User: What is the target, and where does the binder sit on it? These are the sequences.

Target: MTYGFVVYYRFKLLTPEEAKKAREFWAKFRSESWPKDLEIVGDYKHAWGTEWNGWLLVEAENPATFFEFWPLFRDKTRWYIDNTRTVIGLKNKPDEWMH

Starting binder: DEKLEKILDKLNDVYQKLEDEAFKKPAKDSEALKKIGEDAKKAKDEAKGVSPILAAVLKLLLKIVEKILKEEEEEANQ

Folding the sequences together gives this model.
């Protein structure tokens, strides 16, 4: 059974230089520090319609991995991420979509 | 399964409230945190017969709430 996490994120107000550093940090953090048991399946930027700047789609077989990792994620990204909100769900198979 | 989905609904509710109180607000609301803890404990007990994994997650969230409440009480008594 696969659990899905929709992680909405809101950036702090950043200068162009800070935004560049945040993008570089994220690329390195994702490649070096992100747990293998948490799969990032998508990252979506959305500039309007909500207070959030975007969202990550994360999947895991064991949801505890997400909650054990999350304090590290927040600690390392707090300098440029203002807020997050997480919605947790169950992944449907394609033939079960919308059921 | 219907029982699993209900436990996950409760987990979502508990965690979103905890995100608001523990990670976003500069000042903690002890009554809100107590309610979150009560909800987490009830959901954990319900989850034991349904999903050991979700019960373990809810137990972890309950420990976080209890730690925050203990720290807030100690500060208030000083």
């Amino acid at each position: 059974m696969t659990y899905g996490f929709v992680v909405y994120y809101r950036f702090k107000l950043l200068t162009p230089e800070e935004a560049k550093k945040a993008r570089e940090f994220w690329a390195k953090f994702r490649s070096e520090s992100w747990p293998k048991d948490l799969e990032i399946v998508g990252d979506y930027k959305h500039a309007w319609g909500t207070e959030w700047n975007g969202w990550l789609l994360v999947e895991a077989e064991n949801p505890a991995t997400f909650f054990e990792f999350w304090p590290l994620f927040r600690d390392k990204t707090r300098w440029y991420i203002d807020n997050t909100r997480t919605v947790i769900g169950l992944k449907n198979k394609p033939d079960e979509w919308m059921h | 399964d219907e029982k699993l989905e209900k436990i996950l609904d409760k987990l979502n509710d508990v965690y979103q409230k905890l995100e608001d109180e523990a990670f976003k607000k500069p000042a903690k609301d002890s009554e809100a945190l107590k309610k979150i803890g009560e909800d987490a404990k009830k959901a954990k007990d319900e989850a034991k017969g349904v999903s050991p994994i979700l019960a373990a997650v809810l137990k972890l969230l309950l420990k976080i709430v209890e730690k925050i409440l203990k720290e807030e009480e100690e500060e208030a008594n000083q």

Advisor: The target is a DUF3303 domain-containing protein from a Thorarchaeota archaeon. Its site combines a helical face, including Pro63, Ala64, Phe67, Trp70 and Arg74, with a stretch of strand that includes Thr84, Arg85, Thr86 and Ile88. The design is a 78-residue minibinder whose helix 1 runs along that strand while helix 3 meets the helical face. All structures and binding effects here are computed predictions, not laboratory measurements.

Each step edits the incumbent, meaning the best design so far, and is compared with it.

User: What happens with glutamate in place of Asn12 and isoleucine in place of Glu19?

Advisor: The pair is predicted to be deleterious. In the incumbent, both helix 1 residues hydrogen bond to the target strand: Asn12 to the backbone of Ile88, and Glu19 to the backbone and side chain of Thr86. The variant has no reliable placement on the target. Glutamate lacks asparagine's hydrogen bond donor and isoleucine's side chain cannot hydrogen bond at all, so either edit could be responsible.

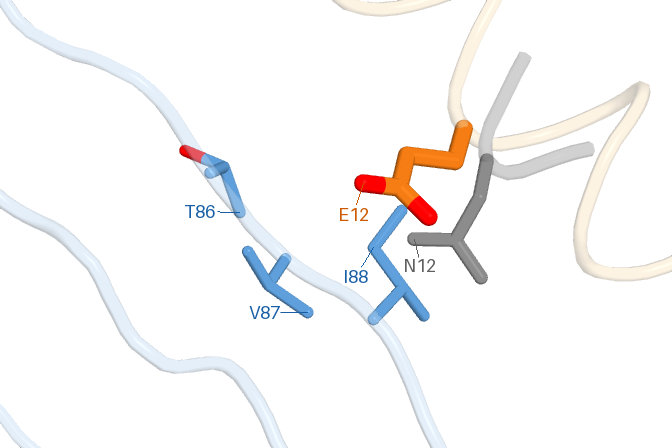
Glutamate in place of Asn12, with the old side chain gray, the new one orange, and target Thr86, Val87 and Ile88 blue. Here and below, any dashes link polar atoms that lie close in one sampled model; the text counts only contacts that most of the models share.

User: And isoleucine in place of Asn12, with asparagine in place of Val57?

Advisor: This is a poorer predicted binder, and its position is uncertain. Val57, on binder helix 3, normally rests against target Pro63, Ala64 and Phe67. Asparagine would bring a polar amide to that nonpolar patch, while isoleucine gives up the hydrogen bond at position 12. The step cannot separate those possible costs.

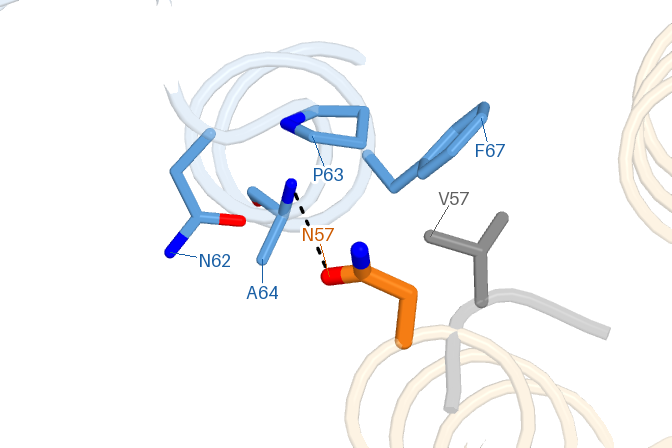
Asparagine in place of Val57, beside target Pro63, Ala64 and Phe67.

User: What about tyrosine in place of Asn12 and glutamine in place of Lys24?

Advisor: The variant is expected to be a weaker binder. Lys24, in a binder loop, lies against target Asn83 and hydrogen bonds to the backbone of Thr84. The shorter glutamine might not reach, and a tyrosine ring might crowd the strand, but the new contacts cannot be modelled with confidence.

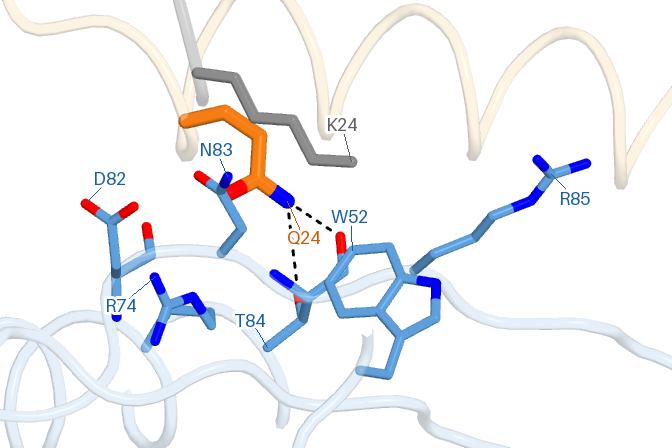
Glutamine in place of Lys24, near target Asn83, Thr84 and Arg85.

User: How does tyrosine in place of Leu4 fare, together with glutamine in place of Leu61?

Advisor: That step is predicted to be deleterious. Leu4, early in binder helix 1, contacts target Met1 and Leu90, while Leu61 on helix 3 only grazes target Phe67. Both edits add polarity near nonpolar groups, a plausible penalty, though no dependable bound arrangement emerges to check it against.

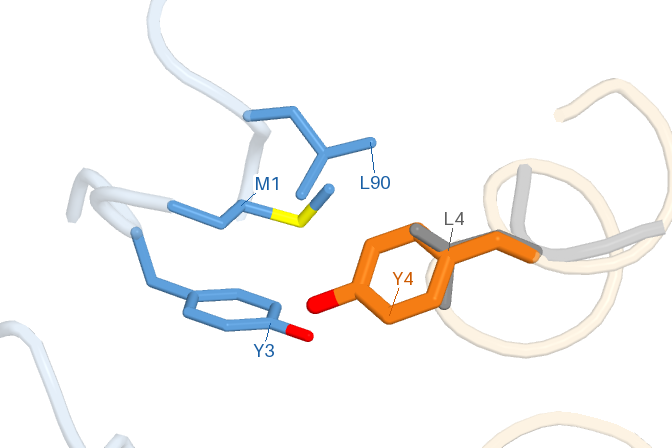
Tyrosine in place of Leu4, overlaid on the incumbent's pose near target Met1, Tyr3 and Leu90.

User: Next, aspartate in place of Leu8 and lysine in place of Val57?

Advisor: The result is a far poorer predicted binder. Binder Leu8 covers target Ile88, Gly89 and Leu90, and Val57 covers the patch around target Pro63. The variant's placement is unresolved, but keeping the old one would probably bury a charge under each helix, and stripping water from charged groups is costly.

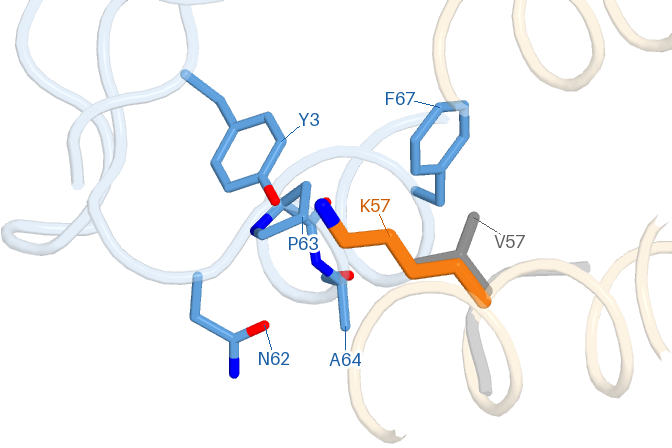
Lysine in place of Val57, overlaid on the incumbent's pose near target Pro63, Ala64 and Phe67.

User: What of lysine in place of Leu11 and valine in place of Ile53?

Advisor: A weaker binder is expected. Leu11 on helix 1 has no consistent target contact, and Ile53 on helix 3 leans on target Pro63. Valine offers less surface there, and lysine might disturb the binder's own packing. Without a trustworthy model of the complex, the contacts leave the cause open.

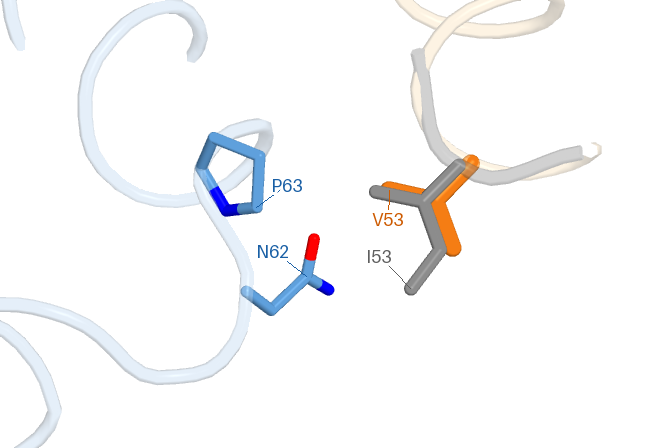
Valine in place of Ile53, overlaid on the incumbent's pose beside target Asn62 and Pro63.

User: And serine in place of Gln16, with isoleucine in place of Leu54?

Advisor: These edits are predicted to be neutral, and the starting design stays. Binder Gln16 hydrogen bonds to target Arg85 and the backbone of Thr86, whereas serine only brushes Arg85. Binder position 54 likewise loses most of its contact with target Tyr3. Meanwhile binder Phe23 comes to rest on target Arg74, which may compensate.

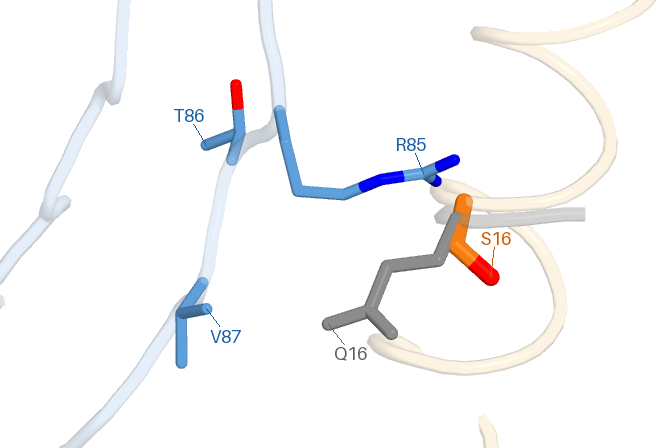
Serine in place of Gln16, beside target Arg85, Thr86 and Val87.

User: What does tyrosine in place of Leu60 do alone?

Advisor: It makes a poorer predicted binder. Leu60 on helix 3 sits against target Phe67 and Glu68. With tyrosine, the binder cannot be placed confidently, perhaps because a broad, rigid ring does not fit where the leucine lies.

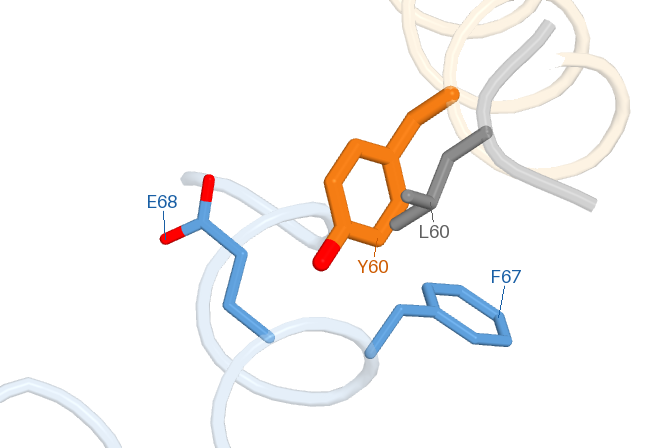
Tyrosine in place of Leu60, next to target Phe67 and Glu68.

User: How about isoleucine in place of Leu11 and histidine in place of Leu60?

Advisor: This combination is predicted to be deleterious, with no clear bound position. Histidine puts another polar ring where leucine meets target Phe67, which fits the tyrosine result. The edit at binder position 11 could also contribute, even though Leu11 has no lasting target contact.

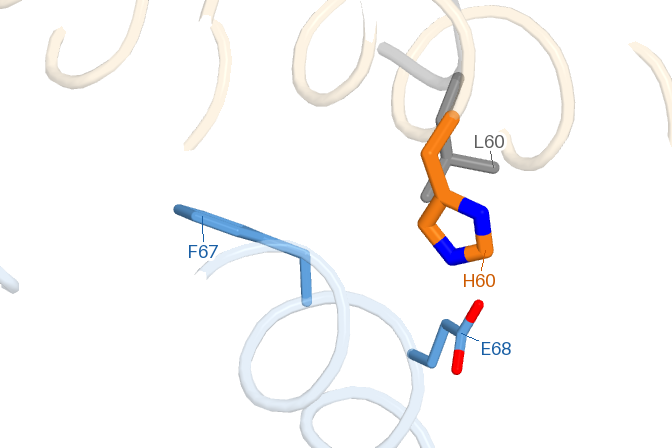
Histidine in place of Leu60, next to target Phe67 and Glu68.

User: What follows from glutamine in place of Asn12?

Advisor: The edit is predicted to be beneficial, and this design becomes the incumbent. Glutamine keeps the amide and its hydrogen bond to the backbone of target Ile88, on a side chain one carbon longer. Binder Tyr15 gains packing against target Phe66 and Trp70, and binder Gln16 bonds to the backbone of target Thr84. In exchange, binder Leu4 leaves target Met1, and binder Leu8 leaves target Ile88 and Gly89. The extra reach seems to let helix 1 resettle while still holding the strand.

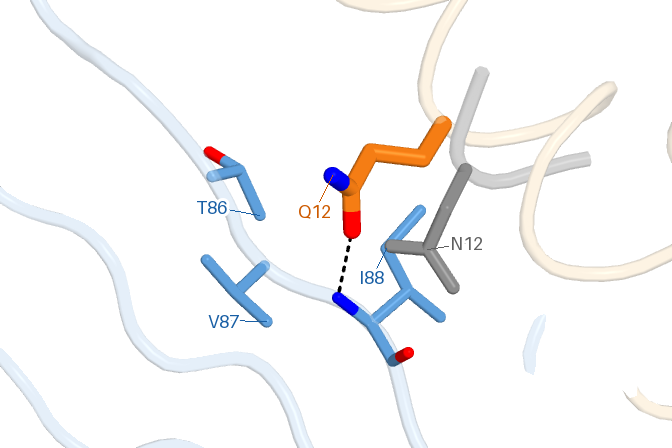
Glutamine in place of Asn12, alongside target Thr86, Val87 and Ile88.

User: Then phenylalanine in place of Tyr15 and methionine in place of Glu19?

Advisor: That variant is expected to be a much weaker binder. In the incumbent, Tyr15 nestles among target Phe66, Phe67, Trp70 and Thr86 and hydrogen bonds to Trp70. Binder Glu19 forms a salt bridge with target Arg74 and hydrogen bonds to Thr84. The edits remove the hydroxyl and carboxylate that such bonds need, which may explain why no convincing complex is predicted.

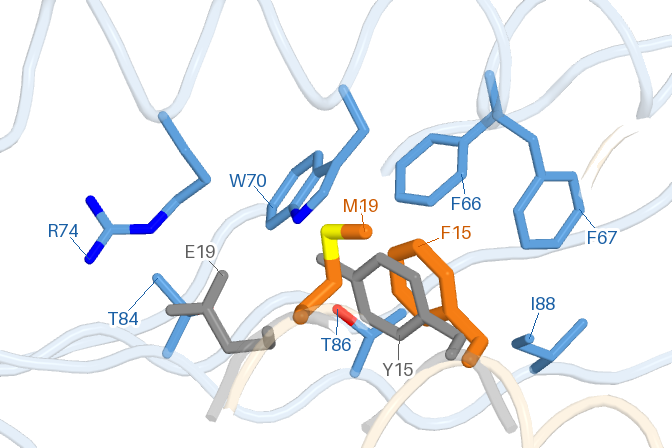
Phenylalanine in place of Tyr15 and methionine in place of Glu19, among target Phe67, Trp70, Arg74 and Thr84.

User: What about tryptophan in place of Tyr15 and asparagine in place of Lys59?

Advisor: This is a far better predicted binder, and both edits carry forward. Trp15 spans target Phe67, Trp70 and Ile88, linking the helical face to the strand. Binder Gln12 and Glu19 gain hydrogen bonds to the backbone of target Thr86, although binder Gln16 loses its bonds to the strand and Leu11 its contact with target Phe67. Position 59 on helix 3 has no steady target contact before or after, so the large indole ring is the likelier cause, but the step does not isolate it.

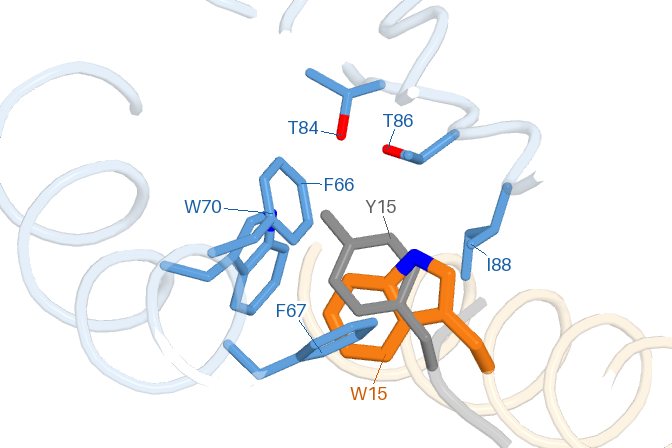
Tryptophan in place of Tyr15, among target Phe67, Trp70 and Ile88.

User: And isoleucine in place of Glu19, by itself?

Advisor: It is predicted to be strongly deleterious. Binder Glu19 now hydrogen bonds to the side chains of target Thr84 and Thr86 and the backbone of Arg85 and Thr86. Isoleucine cannot supply that network, and the variant has no reliable docking position. This suggests that losing Glu19 also matters in the earlier pairs that replace it.

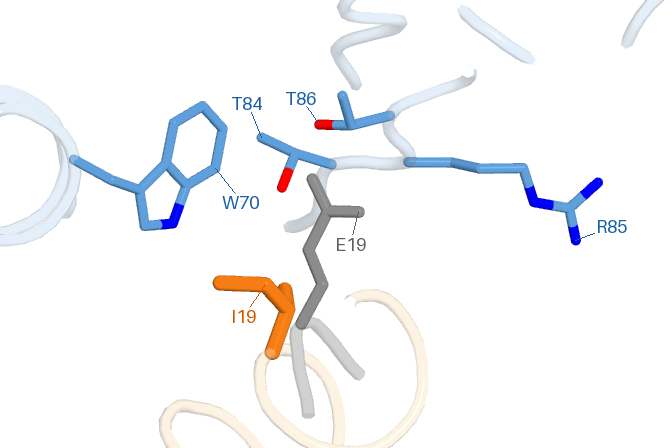
Isoleucine in place of Glu19, near target Thr84, Arg85 and Thr86.

User: How do threonine in place of Gln16 and isoleucine in place of Leu60 fare?

Advisor: The design is expected to be a stronger binder and takes over as incumbent. Thr16 still lies against target Arg85, and Ile60 keeps leucine's partners, target Ala64, Phe67 and Glu68. Binder Asp20 gains a hydrogen bond to target Asn83, while binder Ile64 loses contact with target Trp70. A subtle change of fit is possible, but the contacts do not clearly explain the gain.

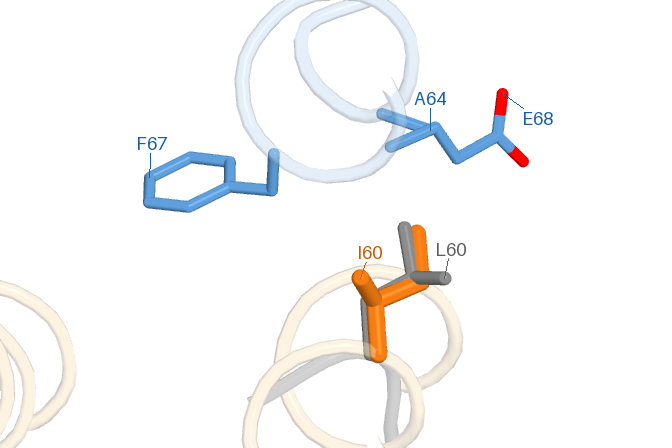
Isoleucine in place of Leu60, beside target Ala64, Phe67 and Glu68.

User: What happens with isoleucine in place of Trp15 and histidine in place of Ile60?

Advisor: Together they give a much poorer predicted binder. Ile15 still reaches target Phe67, Trp70 and Ile88, and adds Thr86, but probably fills the space less fully than tryptophan. His60 keeps target Ala64 and Glu68 but loses Phe67. Binder Asp20 and Ala22 also lose their hydrogen bonds to target Asn83 and Arg74, respectively. New contacts elsewhere, such as binder Gln12 with target Val87, apparently do not compensate.

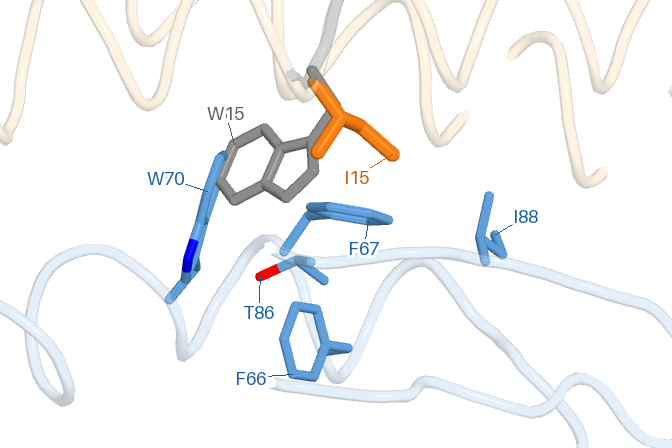
Isoleucine in place of Trp15, among target Phe67, Trp70, Thr86 and Ile88.

User: And isoleucine in place of Val14?

Advisor: The edit is predicted to be neutral and is not kept. Although it neighbors Trp15 on helix 1, neither side chain consistently meets the target. Adjacent residues in a helix point in quite different directions.

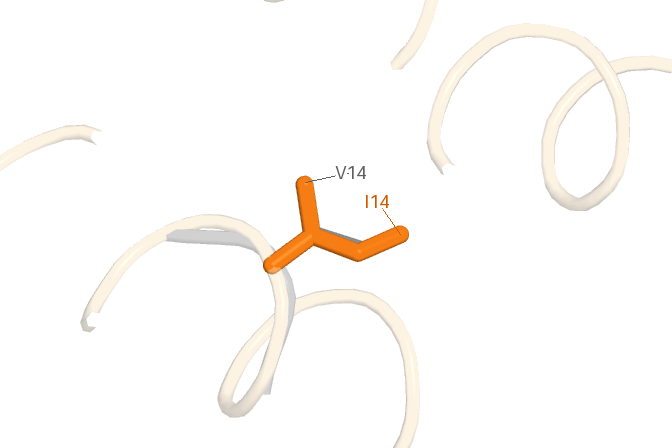
Isoleucine in place of Val14, with no target residue close enough to draw.

User: What about alanine in place of Ile7?

Advisor: Predicted binding is about the same, so the incumbent stays. This helix 1 position makes no sustained target contact with either residue, so shortening it presumably takes little from the interface.

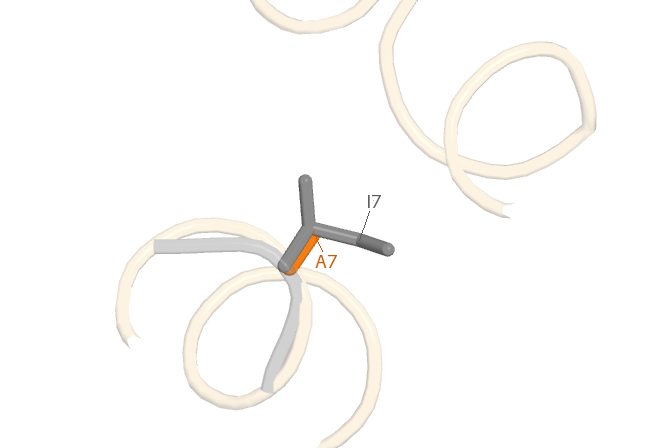
Alanine in place of Ile7, with no target residue near enough to show.

User: Which design comes out best overall?

Advisor: The best is the current incumbent: DEKLEKILDKLQDVWTKLEDEAFKKPAKDSEALKKIGEDAKKAKDEAKGVSPILAAVLNILLKIVEKILKEEEEEANQ

It carries glutamine in place of Asn12, tryptophan in place of Tyr15, threonine in place of Gln16, asparagine in place of Lys59 and isoleucine in place of Leu60. It is a far better predicted binder than the start, with a confidently modelled interface.

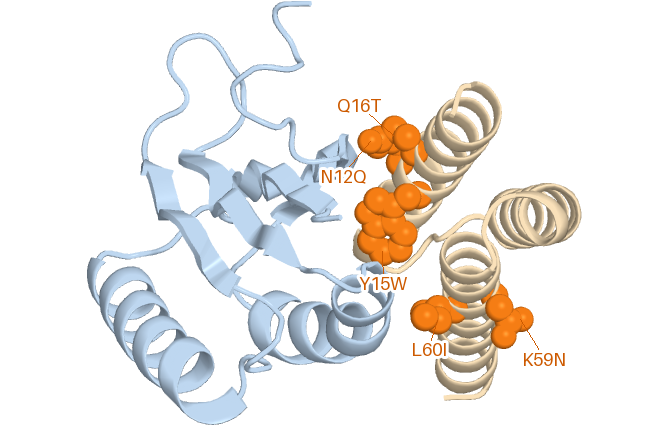
The whole final complex, with the target pale blue, the binder pale orange, and side chains that differ from the start as orange spheres.

User: So what does this target want from a binder?

Advisor: The predictions favor hydrogen bonds along the target strand beside nonpolar packing on its helical face. On binder helix 1, that means glutamine at 12 to reach the backbone of target Thr86 and Ile88, glutamate at 19 to engage target Thr84 through Thr86, and a large aromatic at 15, preferably tryptophan, against target Phe67 and Trp70. On helix 3, they favor branched aliphatic residues at 53, 57 and 60, covering target Pro63, Ala64 and Phe67.

In the final model, binder Phe23 also lies between target Trp70, Arg74 and the strand, and binder Glu71 forms salt bridges with target Arg74 and Arg78, though no step tests either position. Binder positions 7, 14 and 16 appear more tolerant.

The predictions argue most directly against a nonpolar residue at 19 and a polar ring at 60. Paired edits also caution against shrinking position 15, abandoning the amide at 12, or putting charged or polar groups at 8 and 57.